Designing a nanobody against a bacterial DUF600 family protein

Target sequence: MSDIREDKNTLNGMFQELSNVIVPSLPAEWIKIVAGYFIETESKVSHFQLFVLNENDDDYLDLVKESWESDKYDNAIVDAEDVCKKIHEICCKVGDDWSMMTFVVECDGAYNVDYSYEPIKSYDARYLLDWQSSYLA

Starting nanobody: EVQLVESGGGLVQAGGSLGLSCSASGLTDSIYGVGWYRQAPGKQREFVARINRYGNTYYADTVKGRFTISRDNAKNTVYLQMNSLKPEDTAVYYCSSYTFTGLTYWGQGTLVTVSS

Modelled complex:
């Protein structure tokens, strides 16, 4: 029995939990979720982005923005961010200290996780624009 | 960048009142909204209240009628007035800000304990 095998099983469970905290708050017509968790290299400040594409829409809905403009999504976003933090902590235990994690879920249940190790500078939002262009096209 | 510092936490008896403050510094012109979340021991963080730049306020159902969020733009400070406090309100209270660039910032938290 190895820590790597236990950590892989734990991570798979955490990605399922990430979906489980987001999906119940979404309308039935959602087709794709894009979540991003980002850690500034020097300050260790973290940032979270959550976007949803619905069947009838051409553009993604920014759920973090919506939660600040309505009474919706508040707890789903905080719960999702907490799960992402736990995922990063688990990865760090085995030496995998990524700076960006992108979680993509489709309505059929398929999901993908991408990691980036590029440094994230404080005071430079260029990485968010690049990330959005890559994942929200 | 935005830095947030909470203050005003402490011990209060049930039925009492307590006011929290959240002071913002740094790129404060970028702030769209400020809000409060709380986390009781062993529980997940939950939404309490928020106020946006237009003065619109939103509250969790569990605090409506008892808590009031307000702000003083000149001081870059947001307040949470908590009245009719219950033991269930015991938690670490976190200030959070949302920026026009889509980023969220968090304070370090202030502990509120409501004794029966």
């Amino acid at each position: 029995m190895s820590d790597i095998r236990e950590d892989k099983n734990t991570l798979n469970g955490m990605f399922q939990e990430l979906s489980n905290v987001i999906v119940p708050s979404l309308p039935a017509e959602w087709i794709k979720i894009v979540a991003g968790y980002f850690i500034e290299t020097e300050s260790k400040v973290s940032h979270f982005q959550l976007f949803v594409l619905n069947e009838n829409d051409d553009d993604y809905l920014d759920l973090v923005k919506e939660s600040w403009e309505s009474d919706k999504y508040d707890n789903a976003i905080v719960d999702a961010e907490d799960v992402c933090k736990k995922i990063h902590e688990i990865c760090c235990k085995v030496g995998d200290d990524w700076s960006m994690m992108t979680f993509v879920v489709e309505c059929d249940g398929a999901y993908n996780v991408d990691y980036s190790y590029e440094p994230i500078k404080s005071y430079d939002a260029r990485y968010l624009l690049d990330w959005q262009s890559s994942y929200l096209a | 960048e935005v830095q947030l510092v909470e203050s005003g936490g402490g011990l209060v008896q049930a039925g009492g009142s307590l006011g929290l403050s959240c002071s913002a510094s740094g790129l404060t012109d970028s702030i769209y909204g400020v809000g409060w979340y709380r986390q009781a021991p062993g529980k997940q963080r939950e939404f309490v209240a928020r106020i946006n730049r237009y003065g619109n306020t939103y509250y969790a159902d569990t605090v409506k009628g008892r808590f009031t969020i307000s702000r003083d733009n000149a001081k870059n400070t947001v307040y949470l007035q908590m009245n009719s406090l219950k033991p269930e309100d015991t938690a670490v209270y976190y200030c959070s800000s949302y920026t026009f660039t889509g980023l969220t910032y968090w304070g370090q938290g202030t502990l509120v304990t409501v004794s029966s």

Residues are numbered sequentially along each chain, without an antibody numbering scheme. All structures and binding effects here are computed, and none is measured.

The target site combines a helical surface carrying Trp68, Val78 and several acidic residues with strand residues such as His47 and Gln49. The nanobody meets it with its three binding loops (CDR1, CDR2 and CDR3) and part of its framework. Each candidate is made from the best design so far and compared with it. Mutations are always in the nanobody, and the residues they touch are the target's.

1. What follows from mutating tyrosine 54 to arginine, threonine 101 to aspartate and leucine 103 to aspartate? Tyr54 has no steady contact, Thr101 grazes Leu128, and Leu103 packs against His47 and Leu128. Result: Predicted affinity is much lower, and no reliable complex emerges. Charges beside a hydrophobic patch may be costly.

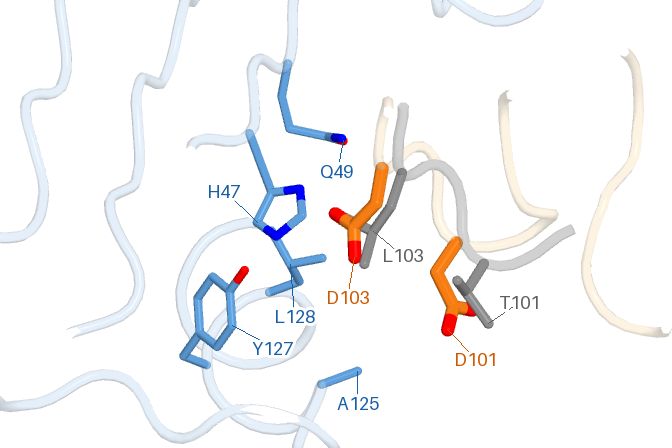
Aspartates 101 and 103, overlaid on the earlier pose near target His47 and Leu128, with old side chains gray, new ones orange and target residues blue. Each close-up shows one of several predicted models, with close polar atoms joined by dashes; the discussion ignores those that don't recur across predictions.

2. How do glycine 35 to glutamine, tyrosine 98 to aspartate and threonine 101 to serine fare? Gly35 brushes Trp68, Tyr98 lies against Val64, Lys65 and Trp68, and Thr101 grazes Leu128. Result: The calculation strongly disfavors them and leaves the binding position uncertain. Losing the Tyr98 ring is one possible cause.

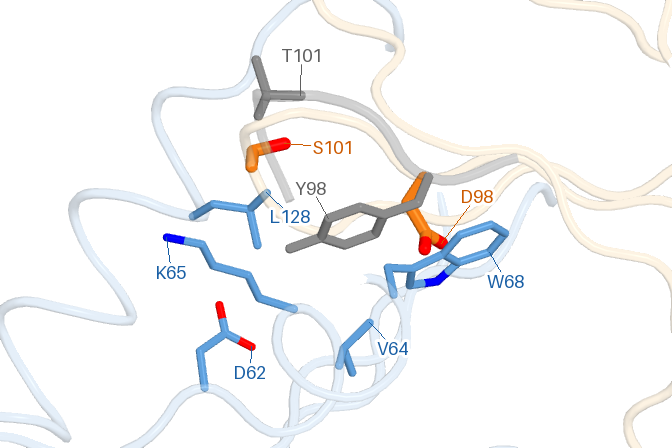
Asp98 and Ser101, overlaid on the earlier pose near target Val64, Trp68 and Leu128.

3. What does threonine 104 to glutamate do? This CDR3 threonine lightly touches Ser46, His47 and Val64. Result: It is predicted to weaken binding greatly, with no dependable pose. The longer, negative side chain may be repelled by nearby target Glu81.

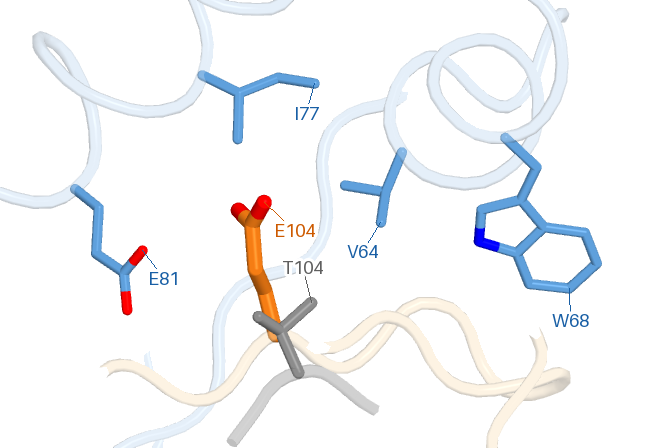
Glu104 with target Val64, Trp68, Ile77 and Glu81.

4. What about tyrosine 32 to tryptophan, glycine 35 to methionine and tyrosine 105 to aspartate? Tyr32 rests on Trp68 and Glu69, Gly35 brushes Trp68, and Tyr105 covers Val45 and His47. Result: The candidate is far inferior by the score and cannot be placed confidently. Crowding in CDR1 or lost CDR3 packing could be responsible.

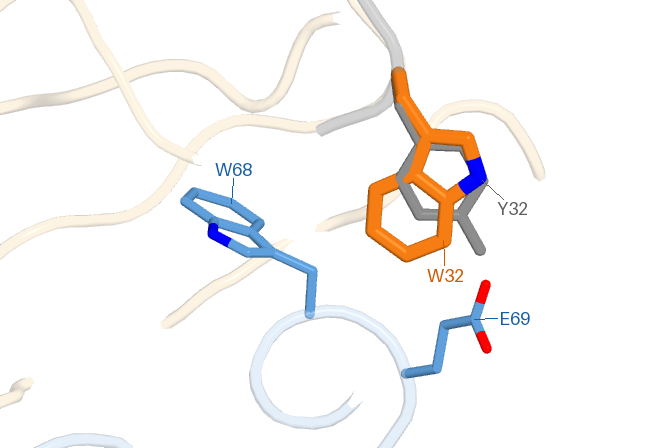
Trp32, overlaid on the earlier pose beside target Trp68 and Glu69.

5. How do arginine 50 to histidine, glycine 102 to alanine and tyrosine 105 to histidine compare? Arg50, in CDR2, forms a salt bridge with Asp74, hydrogen-bonds to the Ser67 and Ser70 backbone, and packs against Ser67 and Trp68. Gly102 makes a backbone hydrogen bond to Gln49, and Tyr105 covers Val45 and His47. Result: Predicted affinity is far lower, without a credible pose. Histidine, short and mostly neutral, probably cannot replace the salt bridge, though the other mutations may contribute.

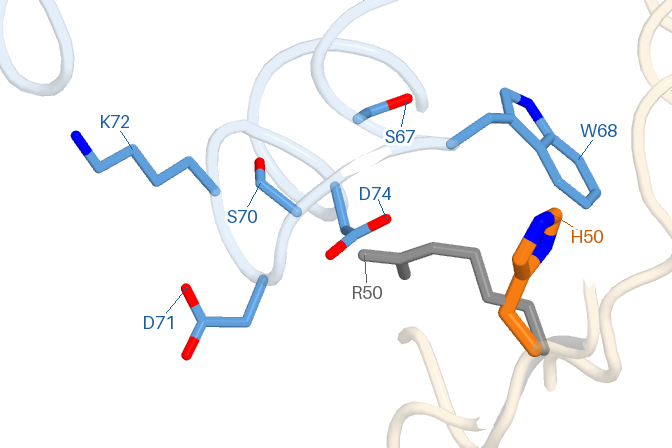
His50, overlaid on the earlier pose near target Ser67, Ser70 and Asp74.

6. What comes of tyrosine 32 to phenylalanine, tyrosine 98 to phenylalanine and leucine 103 to glycine? Tyr32 meets Trp68 and Glu69; Tyr98 meets Val64, Lys65 and Trp68; Leu103 meets His47 and Leu128. Result: The set is heavily disfavored by the calculation, and its placement is unresolved. Both rings remain, so the missing hydroxyls or leucine side chain may matter.

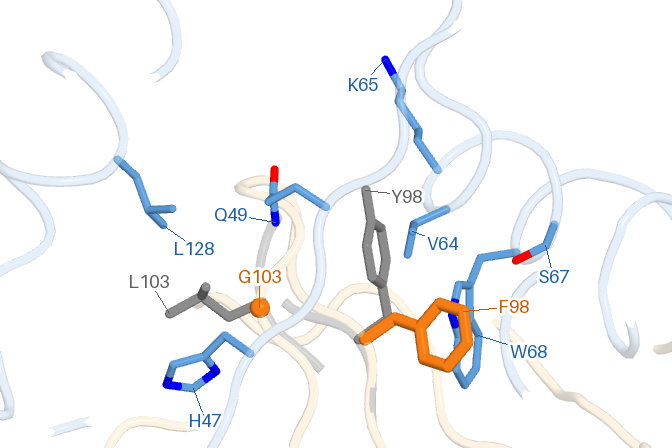
Phe98 and Gly103, overlaid on the earlier pose near target His47, Trp68 and Leu128.

7. What happens with glycine 33 to alanine, valine 34 to glutamate and tyrosine 58 to histidine? Gly33 and Val34 only skim Trp68. Tyr58 lies along Glu69, Ser70 and Asp71 and hydrogen-bonds to the Glu69 backbone. Result: Predicted affinity is higher, and this becomes the best design so far. Ala33 packs against Trp68, Glu34 still skims it, and His58 contacts Asp71 and hydrogen-bonds to Asp74. Nanobody Thr28 replaces Glu1 against target Tyr123, while Tyr32 leaves Trp68. The added methyl at 33 may fill a gap, but no mutation can be credited alone.

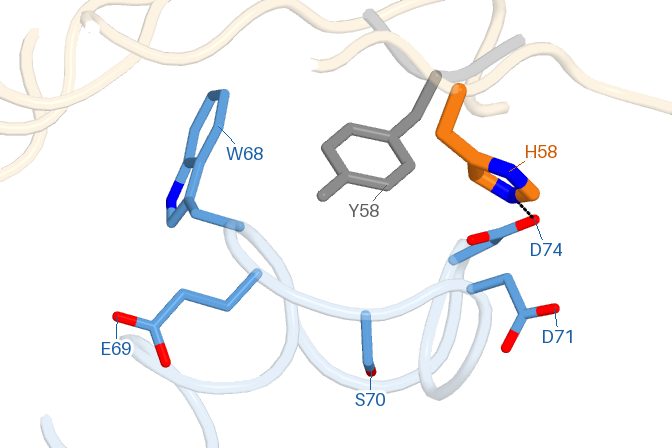
The tyrosine 58 to histidine mutation near target Glu69, Asp71 and Asp74.

8. What is the effect of alanine 33 to isoleucine? Ala33 sits against Trp68. Result: The mutation is predicted to weaken binding sharply, and no trustworthy complex forms. The space probably fits a methyl group but not a branched side chain.

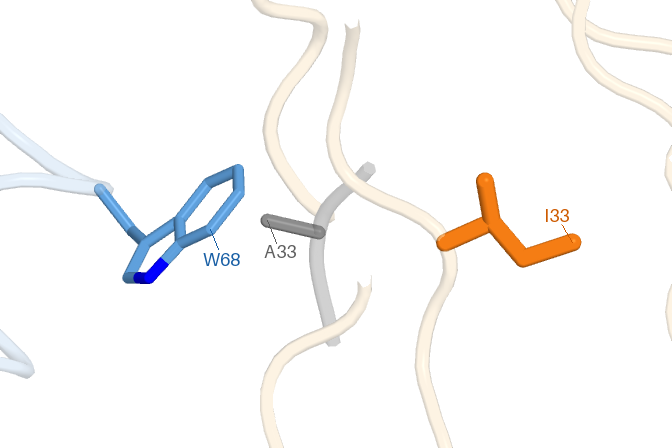
Ile33, overlaid on the earlier pose beside target Trp68.

9. How do glycine 26 to serine, tyrosine 32 to aspartate and glycine 35 to histidine perform? The glycines graze Tyr123 and Trp68 respectively, while Tyr32 now both packs against and hydrogen-bonds to Glu69. Result: By the score they are far inferior, with no settled pose. Asp32 could repel Glu69, and His35 could be too bulky.

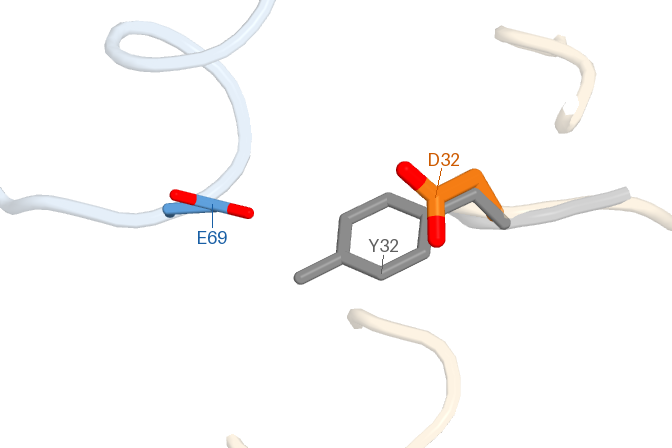
Asp32, overlaid on the earlier pose beside target Glu69.

10. What does arginine 50 to lysine do? Arg50 pairs with Asp74, leans on Trp68 and hydrogen-bonds to the backbone of Ser67, Trp68 and Ser70. Result: The calculation favors lysine, which is carried forward. It keeps these contacts except the Trp68 hydrogen bond. Nanobody His58 gains packing against Ser70 and loses its bond to Asp74. The slimmer positive group may fit better, although the contacts do not clearly explain the gain.

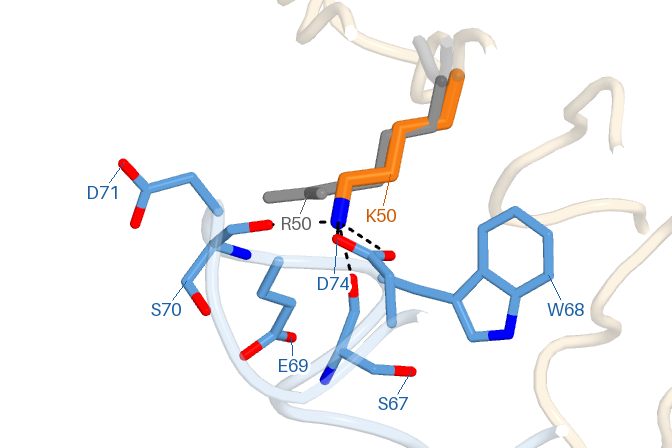
Lys50 with target Ser67, Trp68, Ser70 and Asp74.

11. What about leucine 103 to arginine? Leu103 packs against His47 and Leu128. Result: Predicted affinity is lower. Arg103 instead hydrogen-bonds to the Ser122 and Asp124 backbone, and nanobody Tyr32 regains Trp68. These gains apparently do not repay the lost hydrophobic packing.

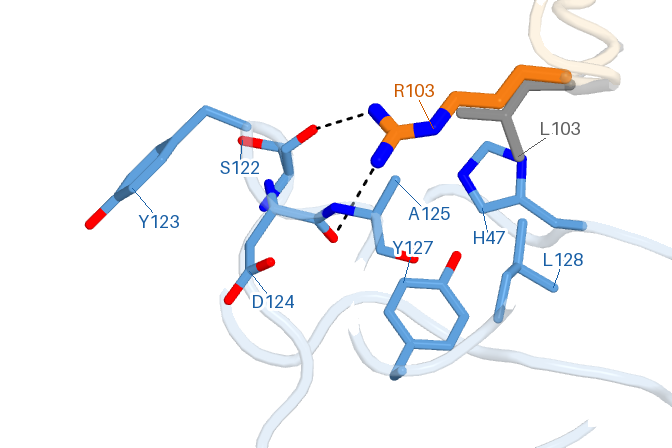
Arg103 with target His47, Ser122, Asp124 and Leu128.

12. How does tyrosine 98 to tryptophan fare? Tyr98 lies against Val64, Lys65 and Trp68. Result: Tryptophan is strongly disfavored by the calculation and yields no reliable pose. Its larger ring may not fit a space that suits tyrosine.

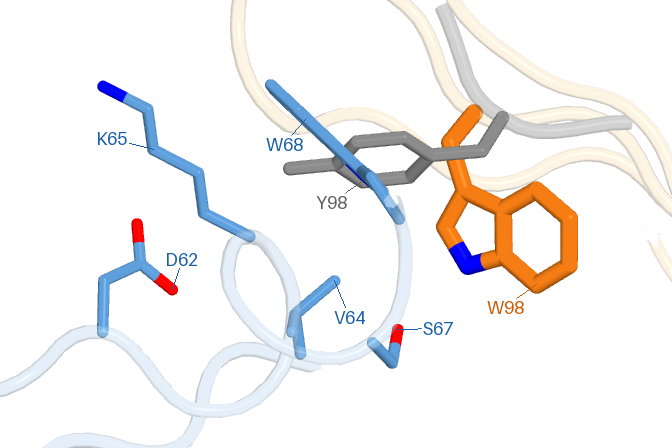
Trp98 with target Val64, Lys65 and Trp68.

13. What follows from glutamate 34 to leucine, glycine 35 to aspartate and lysine 50 to isoleucine? Glu34 and Gly35 skim Trp68, while Lys50 packs against it and bonds to Asp74 and the Ser67 and Ser70 backbone. Result: They are predicted to weaken binding severely, leaving the complex uncertain. Isoleucine cannot make those polar bonds, a plausible part of the loss.

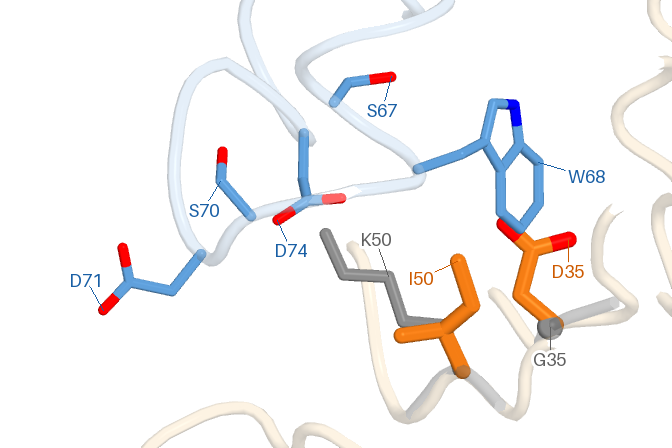
Ile50 and Asp35, overlaid on the earlier pose near target Trp68 and Asp74.

14. How do glutamate 34 to isoleucine, lysine 50 to arginine and tyrosine 54 to arginine compare? Glu34 skims Trp68, Lys50 holds Asp74 and the neighboring backbone, and Tyr54 has no stable partner. Result: Predicted affinity is much lower, with no convincing placement. Arg50 was compatible with earlier poses, so suspicion falls on the other mutations, though their contacts offer no explanation.

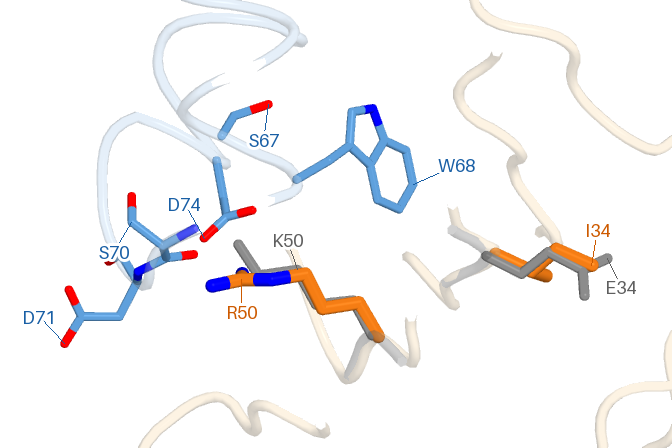
Arg50 and Ile34, overlaid on the earlier pose near target Trp68 and Asp74.

15. What comes of tyrosine 32 to phenylalanine, leucine 103 to glycine and tyrosine 105 to serine? Tyr32 bonds to Glu69, Leu103 meets His47 and Leu128, and Tyr105 covers Val45 and His47. Result: The candidate is far inferior by the score. The nanobody shifts: Phe32 rests on Trp68, Gly103 makes only glancing contacts, and Ser105 has no steady partner. Thr101 and Thr104 gain hydrogen bonds to Gln49 and Glu81 respectively, but Thr28 loses Tyr123, and Ala33 and Lys50 lose Trp68. Stripping the CDR3 side chains probably loosens the fit.

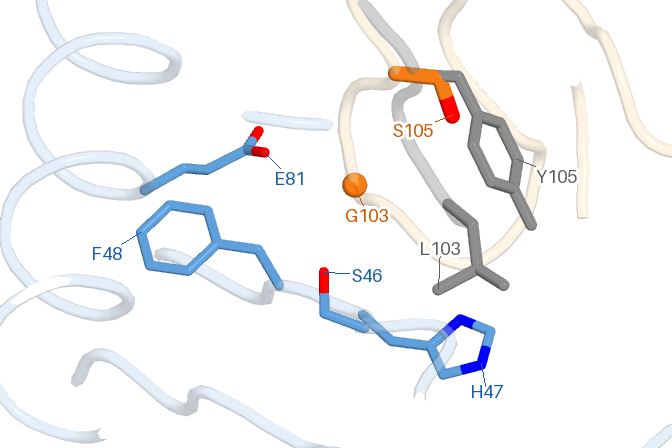
Gly103 and Ser105 near target His47 and Glu81, with the old nanobody overlaid on the new pose.

16. What does glycine 35 to isoleucine do? Gly35 brushes Trp68. Result: The calculation strongly disfavors it and finds no dependable pose. Every other replacement tried here also accompanies a large predicted loss, suggesting little room for a side chain.

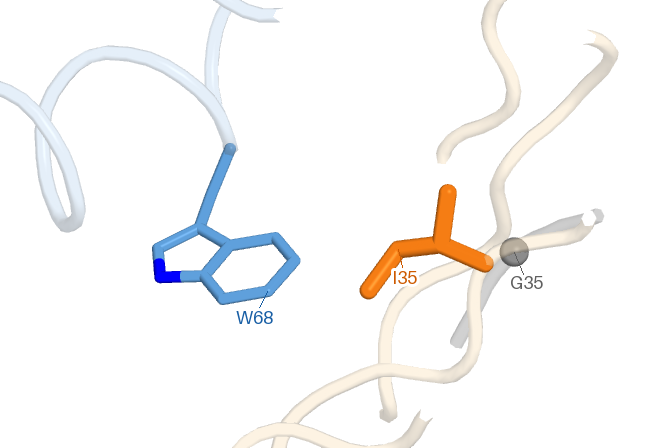
Ile35 beside target Trp68.

17. What happens with glycine 35 to serine, tyrosine 98 to phenylalanine and tyrosine 105 to alanine? Gly35 brushes Trp68; Tyr98 meets Val64, Lys65 and Trp68; Tyr105 covers Val45 and His47. Result: They are predicted to weaken binding greatly, and placement is unreliable. Crowding at 35, the missing hydroxyl at 98 or the lost ring at 105 could each contribute.

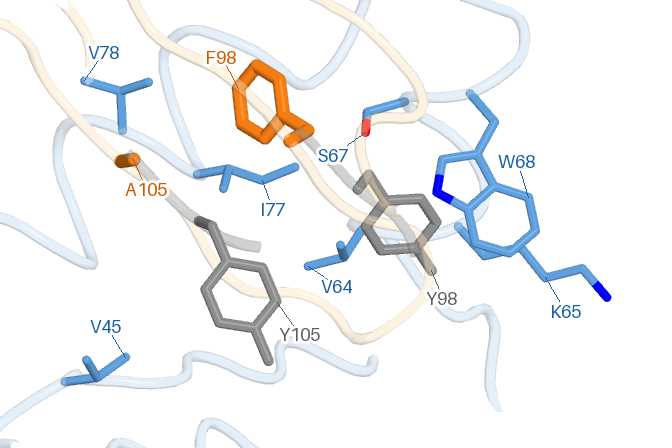
Phe98 and Ala105 with target Val45, Val64, Lys65 and Trp68.

The best design overall is candidate 10, carrying Ala33, Glu34, Lys50 and His58. Its modelled interface is confident, and its predicted affinity is far higher than the starting nanobody's.

Final nanobody: EVQLVESGGGLVQAGGSLGLSCSASGLTDSIYAEGWYRQAPGKQREFVAKINRYGNTHYADTVKGRFTISRDNAKNTVYLQMNSLKPEDTAVYYCSSYTFTGLTYWGQGTLVTVSS

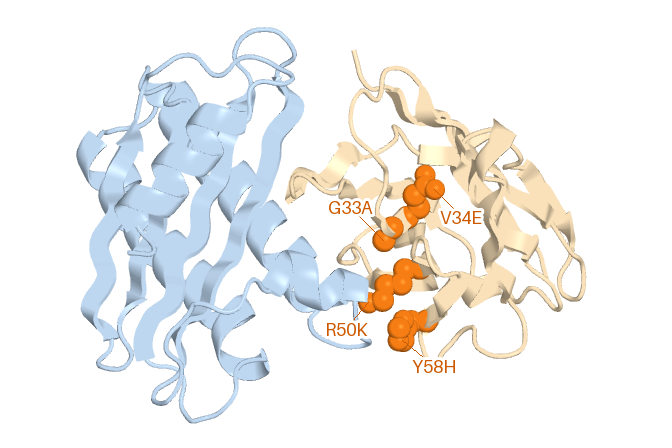
The final complex, with the target pale blue, the nanobody pale orange and side chains that differ from the start as orange spheres.

The predictions favor a close fit around target Trp68, with small nanobody residues at 33 and 35 and tyrosine at 98. They favor a long positive side chain at 50, preferably lysine, reaching target Asp74 and the nearby backbone. Along this acidic stretch, nanobody Tyr32 bonds to Glu69 and His58 rests on Ser70 and Asp71.

Around target His47, the calculations prefer hydrophobic packing from nanobody Leu103 and Tyr105, with Gly102 bonding to Gln49. The framework, never mutated here, adds Tyr37 and Trp106 against target Val78, Arg45 paired with Asp82, and Phe47 against Asp74 and Asn75. The predictions argue against bulk at nanobody positions 33 and 35, tryptophan at 98, charge at 103 and glutamate at 104.